# Building a binder over the paired histidines of a phosphodiesterase

## The site and the starting design

The most distinctive feature of this site is a pair of histidines, one from each of the two His-x-Thr motifs that mark this enzyme family. The target is RNA 2',3'-cyclic phosphodiesterase from Actinomycetes, and the binder is a minibinder of 63 residues.

Target sequence: MRLFVAVVPPDEVLDELAEHIEPRREAGPEIRWTDRHQWHVTLAFLGVVPERRLDDLTEALADSAARRDHLVLRLAGAGTFPNPYAARVLWAGVEQLRGDLGKVASGIRAASNRAGATPDGTRFHPHVTLGRFHRPTEATRWIRTFDVLEGRAWTVTRLQLVESHLGEGRERRPRYETLAEIDLGARR

Starting binder sequence: MDEERKELIERIYEALEEARREFRRDNGEPSPEEIFEIQAIVEKRFGDEDLVFEVFLEMYQNF

In silico complex, binder last:
Amino acid sequence: MRLFVAVVPPDEVLDELAEHIEPRREAGPEIRWTDRHQWHVTLAFLGVVPERRLDDLTEALADSAARRDHLVLRLAGAGTFPNPYAARVLWAGVEQLRGDLGKVASGIRAASNRAGATPDGTRFHPHVTLGRFHRPTEATRWIRTFDVLEGRAWTVTRLQLVESHLGEGRERRPRYETLAEIDLGARR
Amino acid sequence: MDEERKELIERIYEALEEARREFRRDNGEPSPEEIFEIQAIVEKRFGDEDLVFEVFLEMYQNF
């Protein structure tokens, strides 16, 4: 099973983001825009996890999250990976208004590793992927377009354990299936 | 055909994981730029840049 742990913004935040993205879908033919149901903030990518580990993994994630406070986040600004001059990914930034998202992510990654689901070791850079470039692209105009993003705040009370089904979605995009909701702060 | 595509996806996954492990062994944790360099090498190996890129982005949900 290909798994990751994420924060999925609530519908009102996703609706607001969609109002910024929809007018630009046709103006950016170089961008393969992500679908609304794919918008998320990844905390840990776990890769291929054997199904037999799922129960132990879910329990470990719940224990880690239970000790963390609720977060208050908003979407703010834009950027690219790996850089703006040869960009492959366009993203919306995540601003922390309350709590420590990096500490939550570190705890989730450590819990996953102890449960035998070794997380990806790349540095944590919280974001929501808006679209992807098929070729390295000069994208500073897109950064300017979305740099004025200033989303409404929301309270994060739970995380999602998500299975990714590569090539099974619309236009061969990944299909995401939430396997578990993981509560923050149950032991605070 | 669907089975051939699934097998190709798995081979790309394995190639990306292997390339990343080799990088870590020799250099430590990669920067975002270095991860995209690793991905570009695997793209050349498989010749299907779009599929390799999709598998890469799925593996590295930080992007």

The two histidines are H40 and H127 of the target. Around them lies a surface crowded with positive charge, including R2, R32, R88, R109, R123, R132 and R172, and edged by hydrophobic patches at F4, F45 and F81. The loop from P119 to R123 adds a lone acid, D120.

The starting binder met this surface with three helices and a short C-terminal tail. On helix 1, binder R20 formed a salt bridge with target D120. On helix 2, F36 packed against F81, P82 and R88, while E43 paired with R88. On helix 3, F53 and L57 lay against R132, and E54 paired with R32. The tail ended in F63, which packed on F81.

Both the structures and the gains or losses in binding described here were computed by a model that judges predicted interfaces; none of them was measured.

## Helix 3 and the C-terminal tail

The first design combined D50E/L57Q/F63Q. Computed against the starting design, it came out negative for predicted binding. D50 had hydrogen-bonded to target H134, L57 had packed on R132, and F63 had packed on F81 while its backbone hydrogen-bonded to T129. The model could not place the new binder with confidence, so its new contacts cannot be read. Two of the three substitutions swapped a hydrophobic side chain for a polar one, which may have weakened the packing, but the three were not separated. The starting design remained the best design so far.

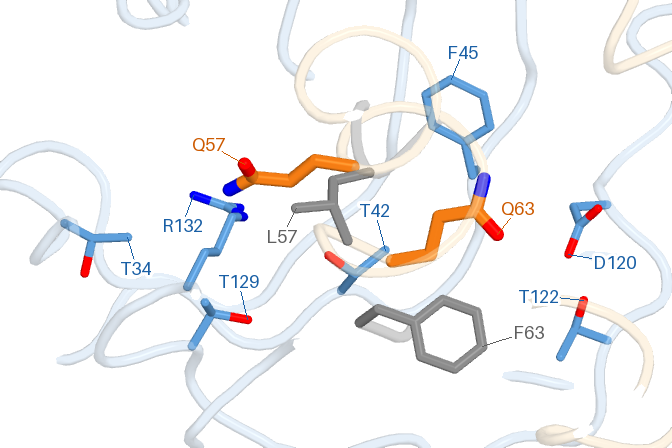
Close-up of F63Q and L57Q, with the variant laid onto the earlier design's pose: old side chains gray, new ones orange, and target residues T34, T42, F45, D120, T122, T129 and R132 blue. These views use one predicted model apiece and draw its polar contacts as dashes; the description keeps to bonds found in a majority of the models.

The next design carried R24I/E54P/E58K. Basically, the three together pushed predicted binding nowhere. R24, on helix 1, had only grazed D120 and G121, and I24 found no lasting contact. P54 lost the salt bridge that E54 had made with R32. E58 had hydrogen-bonded to S164 and packed on L166 and P174; K58 kept only a hydrogen bond from its backbone to R2. The binder also shifted, bringing P32 against H125 and N62 against T42, and moving R5 away from the like-charged R172. These small gains may have offset the lost contacts. The starting design still stood.

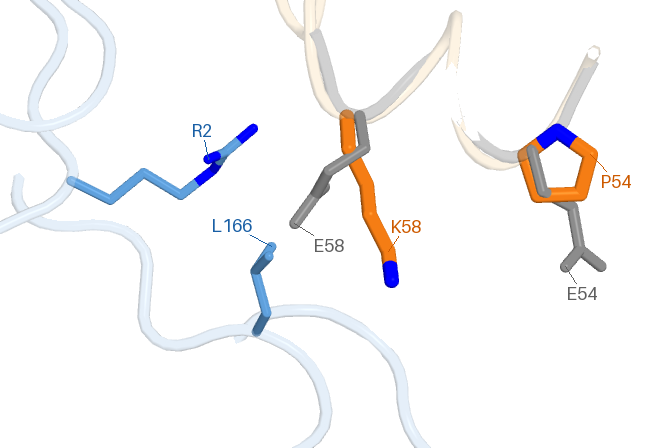
Close-up of E58K and E54P, with the old binder laid onto the new pose and target residues R2 and L166 drawn.

## Helix 1 beside R2 and D120

The substitution Y13R was then scored alone. Verdict: a predicted gain. Y13 had packed on target R2, whereas R13 held no lasting contact of its own. Elsewhere, Q61 gained a hydrogen bond to S164, R5 no longer sat near R172, and E58 lost its packing on P174. Because this was a single substitution, the improvement belongs to it, but the contacts do not clearly explain it. Y13R was carried forward as the best design so far.

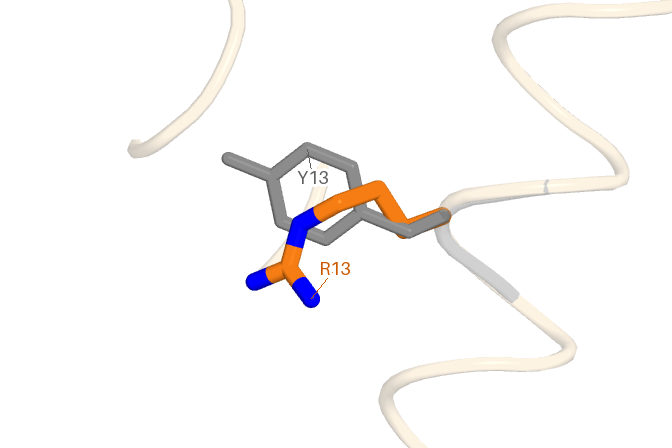
Close-up of Y13R, with the old binder laid onto the new pose; no target residue lies close enough to be drawn.

Next came R20G/E58D. In terms of binding the target, this pair presumably made the binder inferior to the best design so far. R20 had held D120 through a salt bridge and T122 through a hydrogen bond; G20, with no side chain, held neither. D58 still packed on L166 but lost the backbone hydrogen bond to R2 seen with E58. The likeliest reason is that the charge pairing with D120 disappeared and nothing replaced it, though E58D may have contributed. The Y13R design was kept.

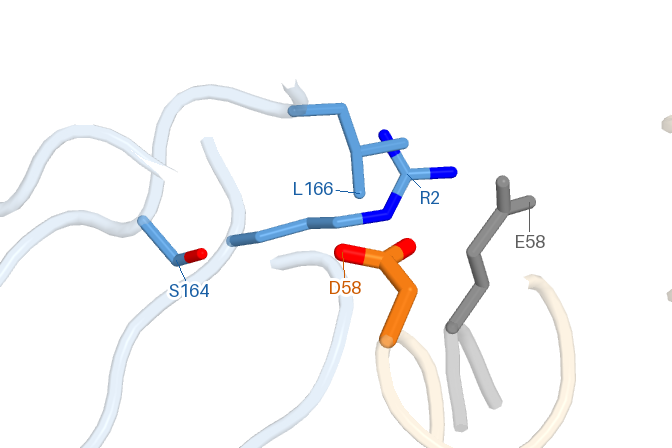
Close-up of E58D, with target residues R2, S164 and L166 drawn.

## The aromatic side chains of helices 2 and 3

The following design paired F53L/L57P on helix 3. Computed against the best design so far, it was negative for predicted binding. F53 had packed on R88 and R132, and L53 made only slight contact with R88, R132 and F133. P57 still packed on R132, as L57 had, while the hydrogen bond from Q61 to S164 was lost. Leucine is smaller than phenylalanine and has no aromatic ring, so it probably covered the arginines less well, although L57P was not tested apart from it. The best design did not change.

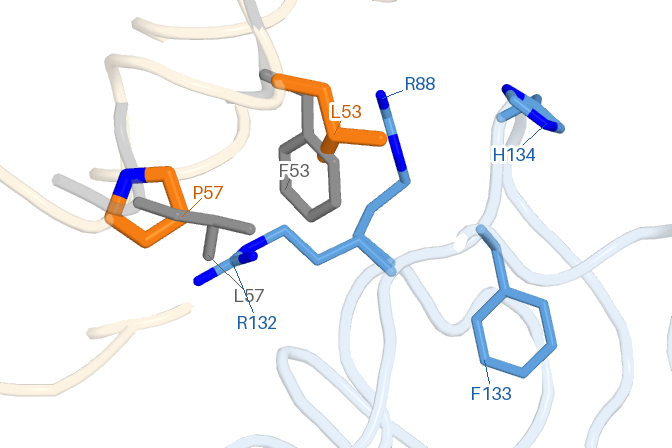
Close-up of F53L and L57P, with the old binder laid onto the new pose and target residues R88, R132, F133 and H134 drawn.

F36M/F53Y altered both aromatic positions at once. Basically, the pair pushed predicted binding sharply downward. F36 had packed on F81, P82, R88 and V89, and F53 on R88 and R132. No trustworthy placement emerged for the new binder, so neither M36 nor Y53 can be assigned contacts. Methionine lacks the ring and tyrosine adds a polar hydroxyl; either change could have disturbed the packing, and the pair does not show which mattered more. The Y13R design again stayed in place.

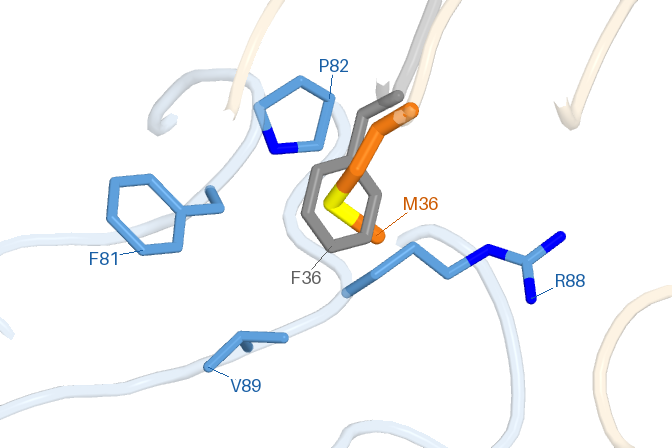
Close-up of F36M, with target residues F81, P82, R88 and V89 drawn.

## The arginines facing D120

R20Q/D50E returned to helix 1 and the start of helix 3. Scored together, the verdict was a predicted gain. Q20 lost the salt bridge to D120 and the hydrogen bond to T122, and E50 touched H134 only lightly, much as D50 had. Meanwhile R24, one helical turn along, formed its own salt bridge with D120, hydrogen-bonded to the backbone of G121 and packed on it. Perhaps the neutral Q20 left the acid free to pair with R24, which would also explain why this loss of R20 cost less than the earlier one. The part played by D50E is unknown. This design became the best so far.

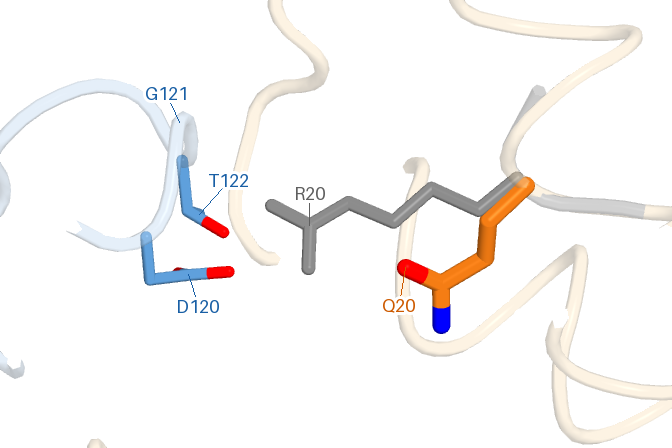
Close-up of R20Q, with target residues D120, G121 and T122 drawn.

R24L/N62G followed. In terms of binding the target, the pair presumably made the binder inferior to the best design so far. L24 kept none of R24's contacts with D120 and G121. In the tail, N62 had packed on F45; G62 instead hydrogen-bonded to H127 through its backbone. F63 gained packing on T122, while F53 lost its packing on R132. A leucine cannot pair with an acid, which is a plausible cause, but the pair alone could not settle the matter. The R20Q/D50E design was retained.

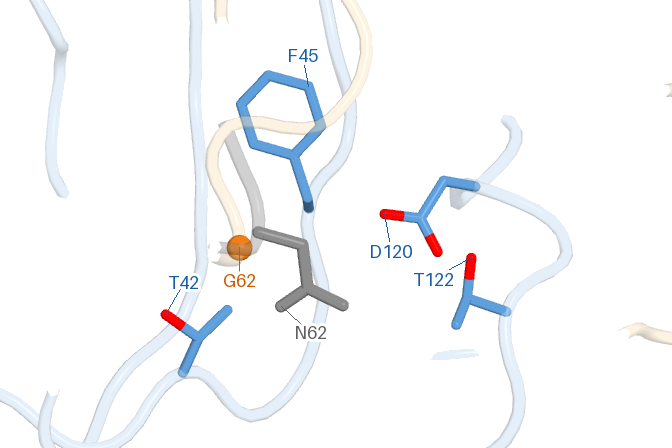
Close-up of N62G, with target residues T42, F45, D120 and T122 drawn.

## The E29 loop and the tail

E29Q/E50L/F63D touched three separate regions. Computed against the best design so far, the combination was strongly negative for predicted binding. E29, in the loop between helices 1 and 2, had packed on G121, T122 and R123 and hydrogen-bonded to R123 through its backbone. E50 had lightly touched H134. F63 had packed on F81, with backbone hydrogen bonds to T129 and R132. The new binder could not be positioned reliably. Putting a charged aspartate where a phenylalanine had met F81 is one likely source of trouble, but the three effects cannot be separated. The best design was unchanged.

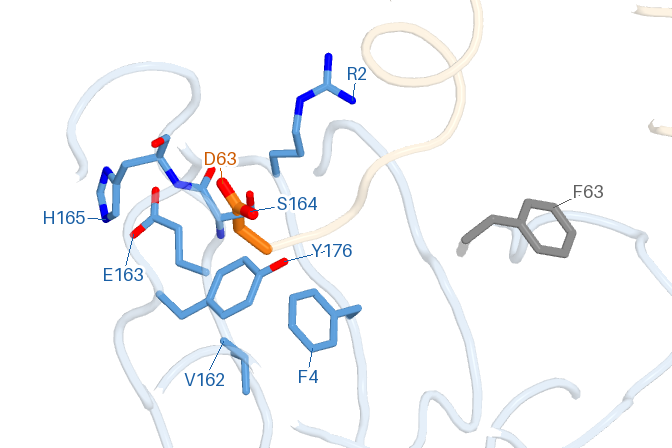
Close-up of F63D, with the variant laid onto the earlier design's pose and target residues R2, F4, V162, E163, S164, H165 and Y176 drawn.

L8R/Q61P was next. Basically, it pushed predicted binding nowhere. Neither L8 nor R8 had a lasting contact with the target. P61 kept the packing on F45 but lost Q61's hydrogen bond to S164. R24 also lost its packing on G121, and P32 its packing on T122. The retained hydrophobic contact may have mattered about as much as the lost polar one. The best design held.

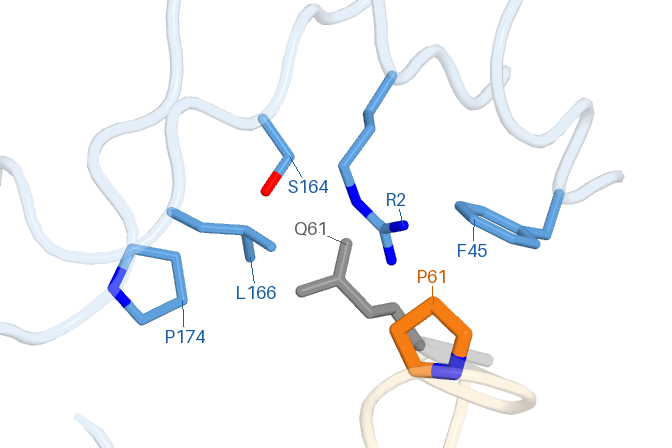
Close-up of Q61P, with target residues R2, F45, S164, L166 and P174 drawn.

R24L was then scored by itself. Verdict: a predicted loss. The salt bridge to D120 and the hydrogen bond and packing at G121 all went, and E29 lost its packing on T122 and R123. With no second substitution to share the blame, the loss belongs to R24L, most likely because leucine offers neither charge nor hydrogen bonding. The best design stayed as it was.

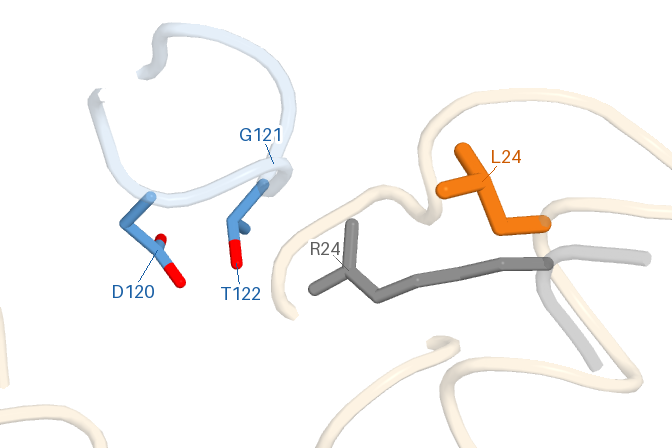
Close-up of R24L, with target residues D120, G121 and T122 drawn.

## The C-terminal tail over F45 and H127

L57R/Q61L changed the end of helix 3 and the tail together. In terms of binding the target, the pair presumably made the binder inferior to the best design so far. L57 had packed on R132; R57 hydrogen-bonded to Y176 instead. L61 lost both the packing on F45 and the hydrogen bond to S164, making only faint contact with V89 and H127. The whole binder also sat differently. Adding positive charge near an arginine-rich surface may have been unfavorable, but the changed placement and the second substitution leave that uncertain. The design was not carried forward.

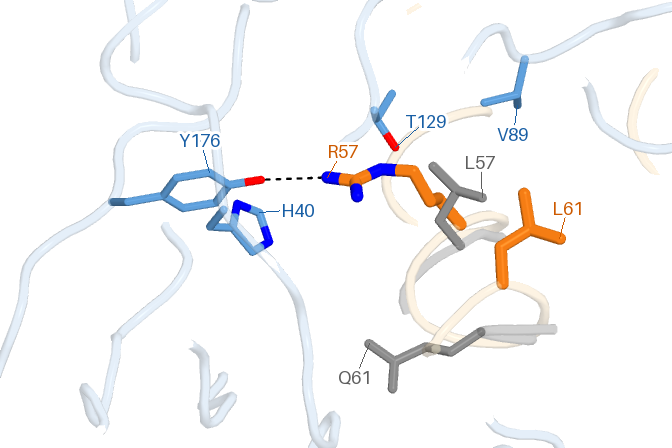
Close-up of Q61L and L57R, with the old binder laid onto the new pose and target residues H40, V89, T129 and Y176 drawn.

Q61P was tested alone. Computed against the best design so far, it was flat for predicted binding. P61 again packed on F45 and again lacked the hydrogen bond to S164. The result fits the earlier pairing with L8R: the hydrophobic contact apparently sufficed. The best design remained in place.

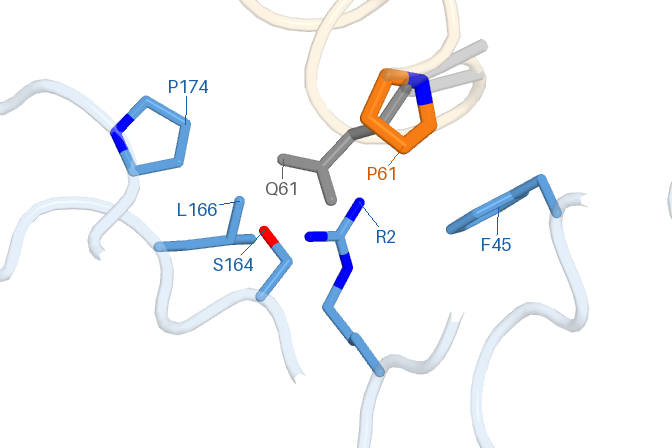
Close-up of Q61P, with target residues R2, F45, S164, L166 and P174 drawn.

L57G/Q61P/N62G combined three neighboring substitutions. Basically, together they pushed predicted binding upward. G57 only brushed R132 and P174, where L57 had packed on R132. P61 packed on F4 as well as F45. N62 had packed on F45, while G62 formed backbone hydrogen bonds to H127 and T129. Farther away, E17 formed a salt bridge with R2, E29 formed one with R109, and Q20 hydrogen-bonded to the backbone of D120. R24 gave up its salt bridge with D120, and both R24 and E29 lost packing on G121. The new acid–arginine pairs may have helped. Since Q61P alone had been flat, the gain probably needed L57G, N62G or the combination. This became the best design so far.

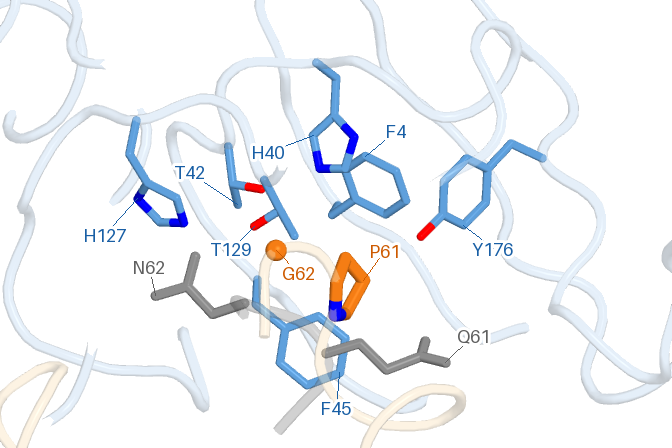
Close-up of Q61P and N62G, with target residues F4, H40, T42, F45, H127, T129 and Y176 drawn.

## The loop from P119 to R123

E29H was scored alone. Verdict: a predicted loss. E29 had formed a salt bridge with R109 and packed on T122 and R123. H29 kept a backbone hydrogen bond to R123, hydrogen-bonded to the backbone of P119, and packed on P119 and D120. R24 regained its salt bridge with D120 but lost its hydrogen bond to the backbone of G121; Q20 lost its hydrogen bond at D120. P30 gained packing on G121, P32 lost packing on T122, and R5 again sat near R172. The new contacts evidently did not compensate, probably because histidine lacks the negative charge that had paired with R109. The best design was kept.

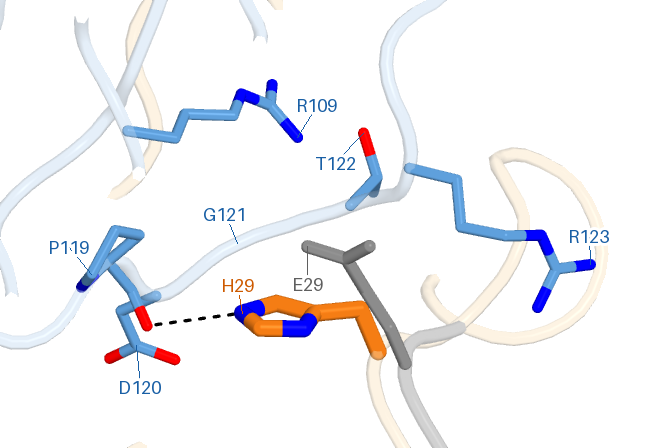
Close-up of E29H, with target residues R109, P119, D120, G121, T122 and R123 drawn.

R24L was repeated in this newer background. In terms of binding the target, it presumably made the binder far inferior to the best design so far. R24 had hydrogen-bonded to the backbones of P119 and G121, and L24 made no lasting contact. Q20 gained packing on D120, but E29 lost its packing on T122 and R123. Here again, a leucine could not replace arginine's hydrogen bonds. The L57G/Q61P/N62G design therefore remained the best.

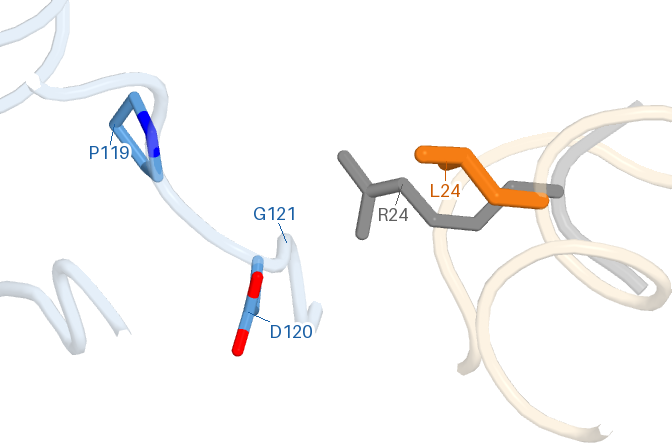
Close-up of R24L, with target residues P119, D120 and G121 drawn.

## The final complex

The best design overall carried Y13R/R20Q/D50E/L57G/Q61P/N62G relative to the start, and its predicted binding was far better.

Final binder sequence: MDEERKELIERIREALEEAQREFRRDNGEPSPEEIFEIQAIVEKRFGDEELVFEVFGEMYPGF

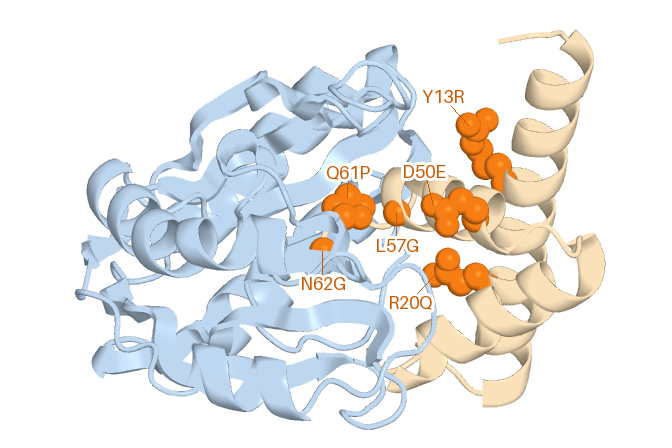
The whole final complex, with the target pale blue, the binder pale orange, and the side chains that differ from the start shown as orange spheres.

## What this target wants from a binder

The predictions favor a binder that answers this arginine-rich surface with acids. In the final model, E17 paired with R2, E29 with R109, E34 with R123, E43 with R88 and E49 with R135. Only E29 among these was tested directly, and replacing it with histidine was predicted to weaken binding.

The loop around D120 asks for the opposite partner. Position 24 is the clearest lesson: arginine was favored, and leucine alone was predicted to be worse in two backgrounds. The one neutral result, with isoleucine, came in a mixed set and at a stage when R24 barely engaged the target. At position 20, glutamine was compatible with a strong prediction once R24 took over the loop.

Positions 36, 53 and 63 call for phenylalanine, as far as these designs can show. F36 covers F81, P82, R88 and V89; F53 lies over R32, R132, F133 and H134; F63 packs on F81 and T122. Every design that replaced one of them was predicted to be worse, though always alongside other substitutions. Polar replacements at 63 and the loss of aromatic rings at 36 and 53 are best avoided.

The tail is more forgiving. Position 61 accepted glutamine or proline about equally, both packing on F45. Glycine at 57 and 62 appeared in the best design, but its separate contributions are unresolved. At 57, glutamine, proline and arginine appeared only in designs that lost ground. Finally, arginine was preferred to tyrosine at position 13, for reasons the contacts leave open.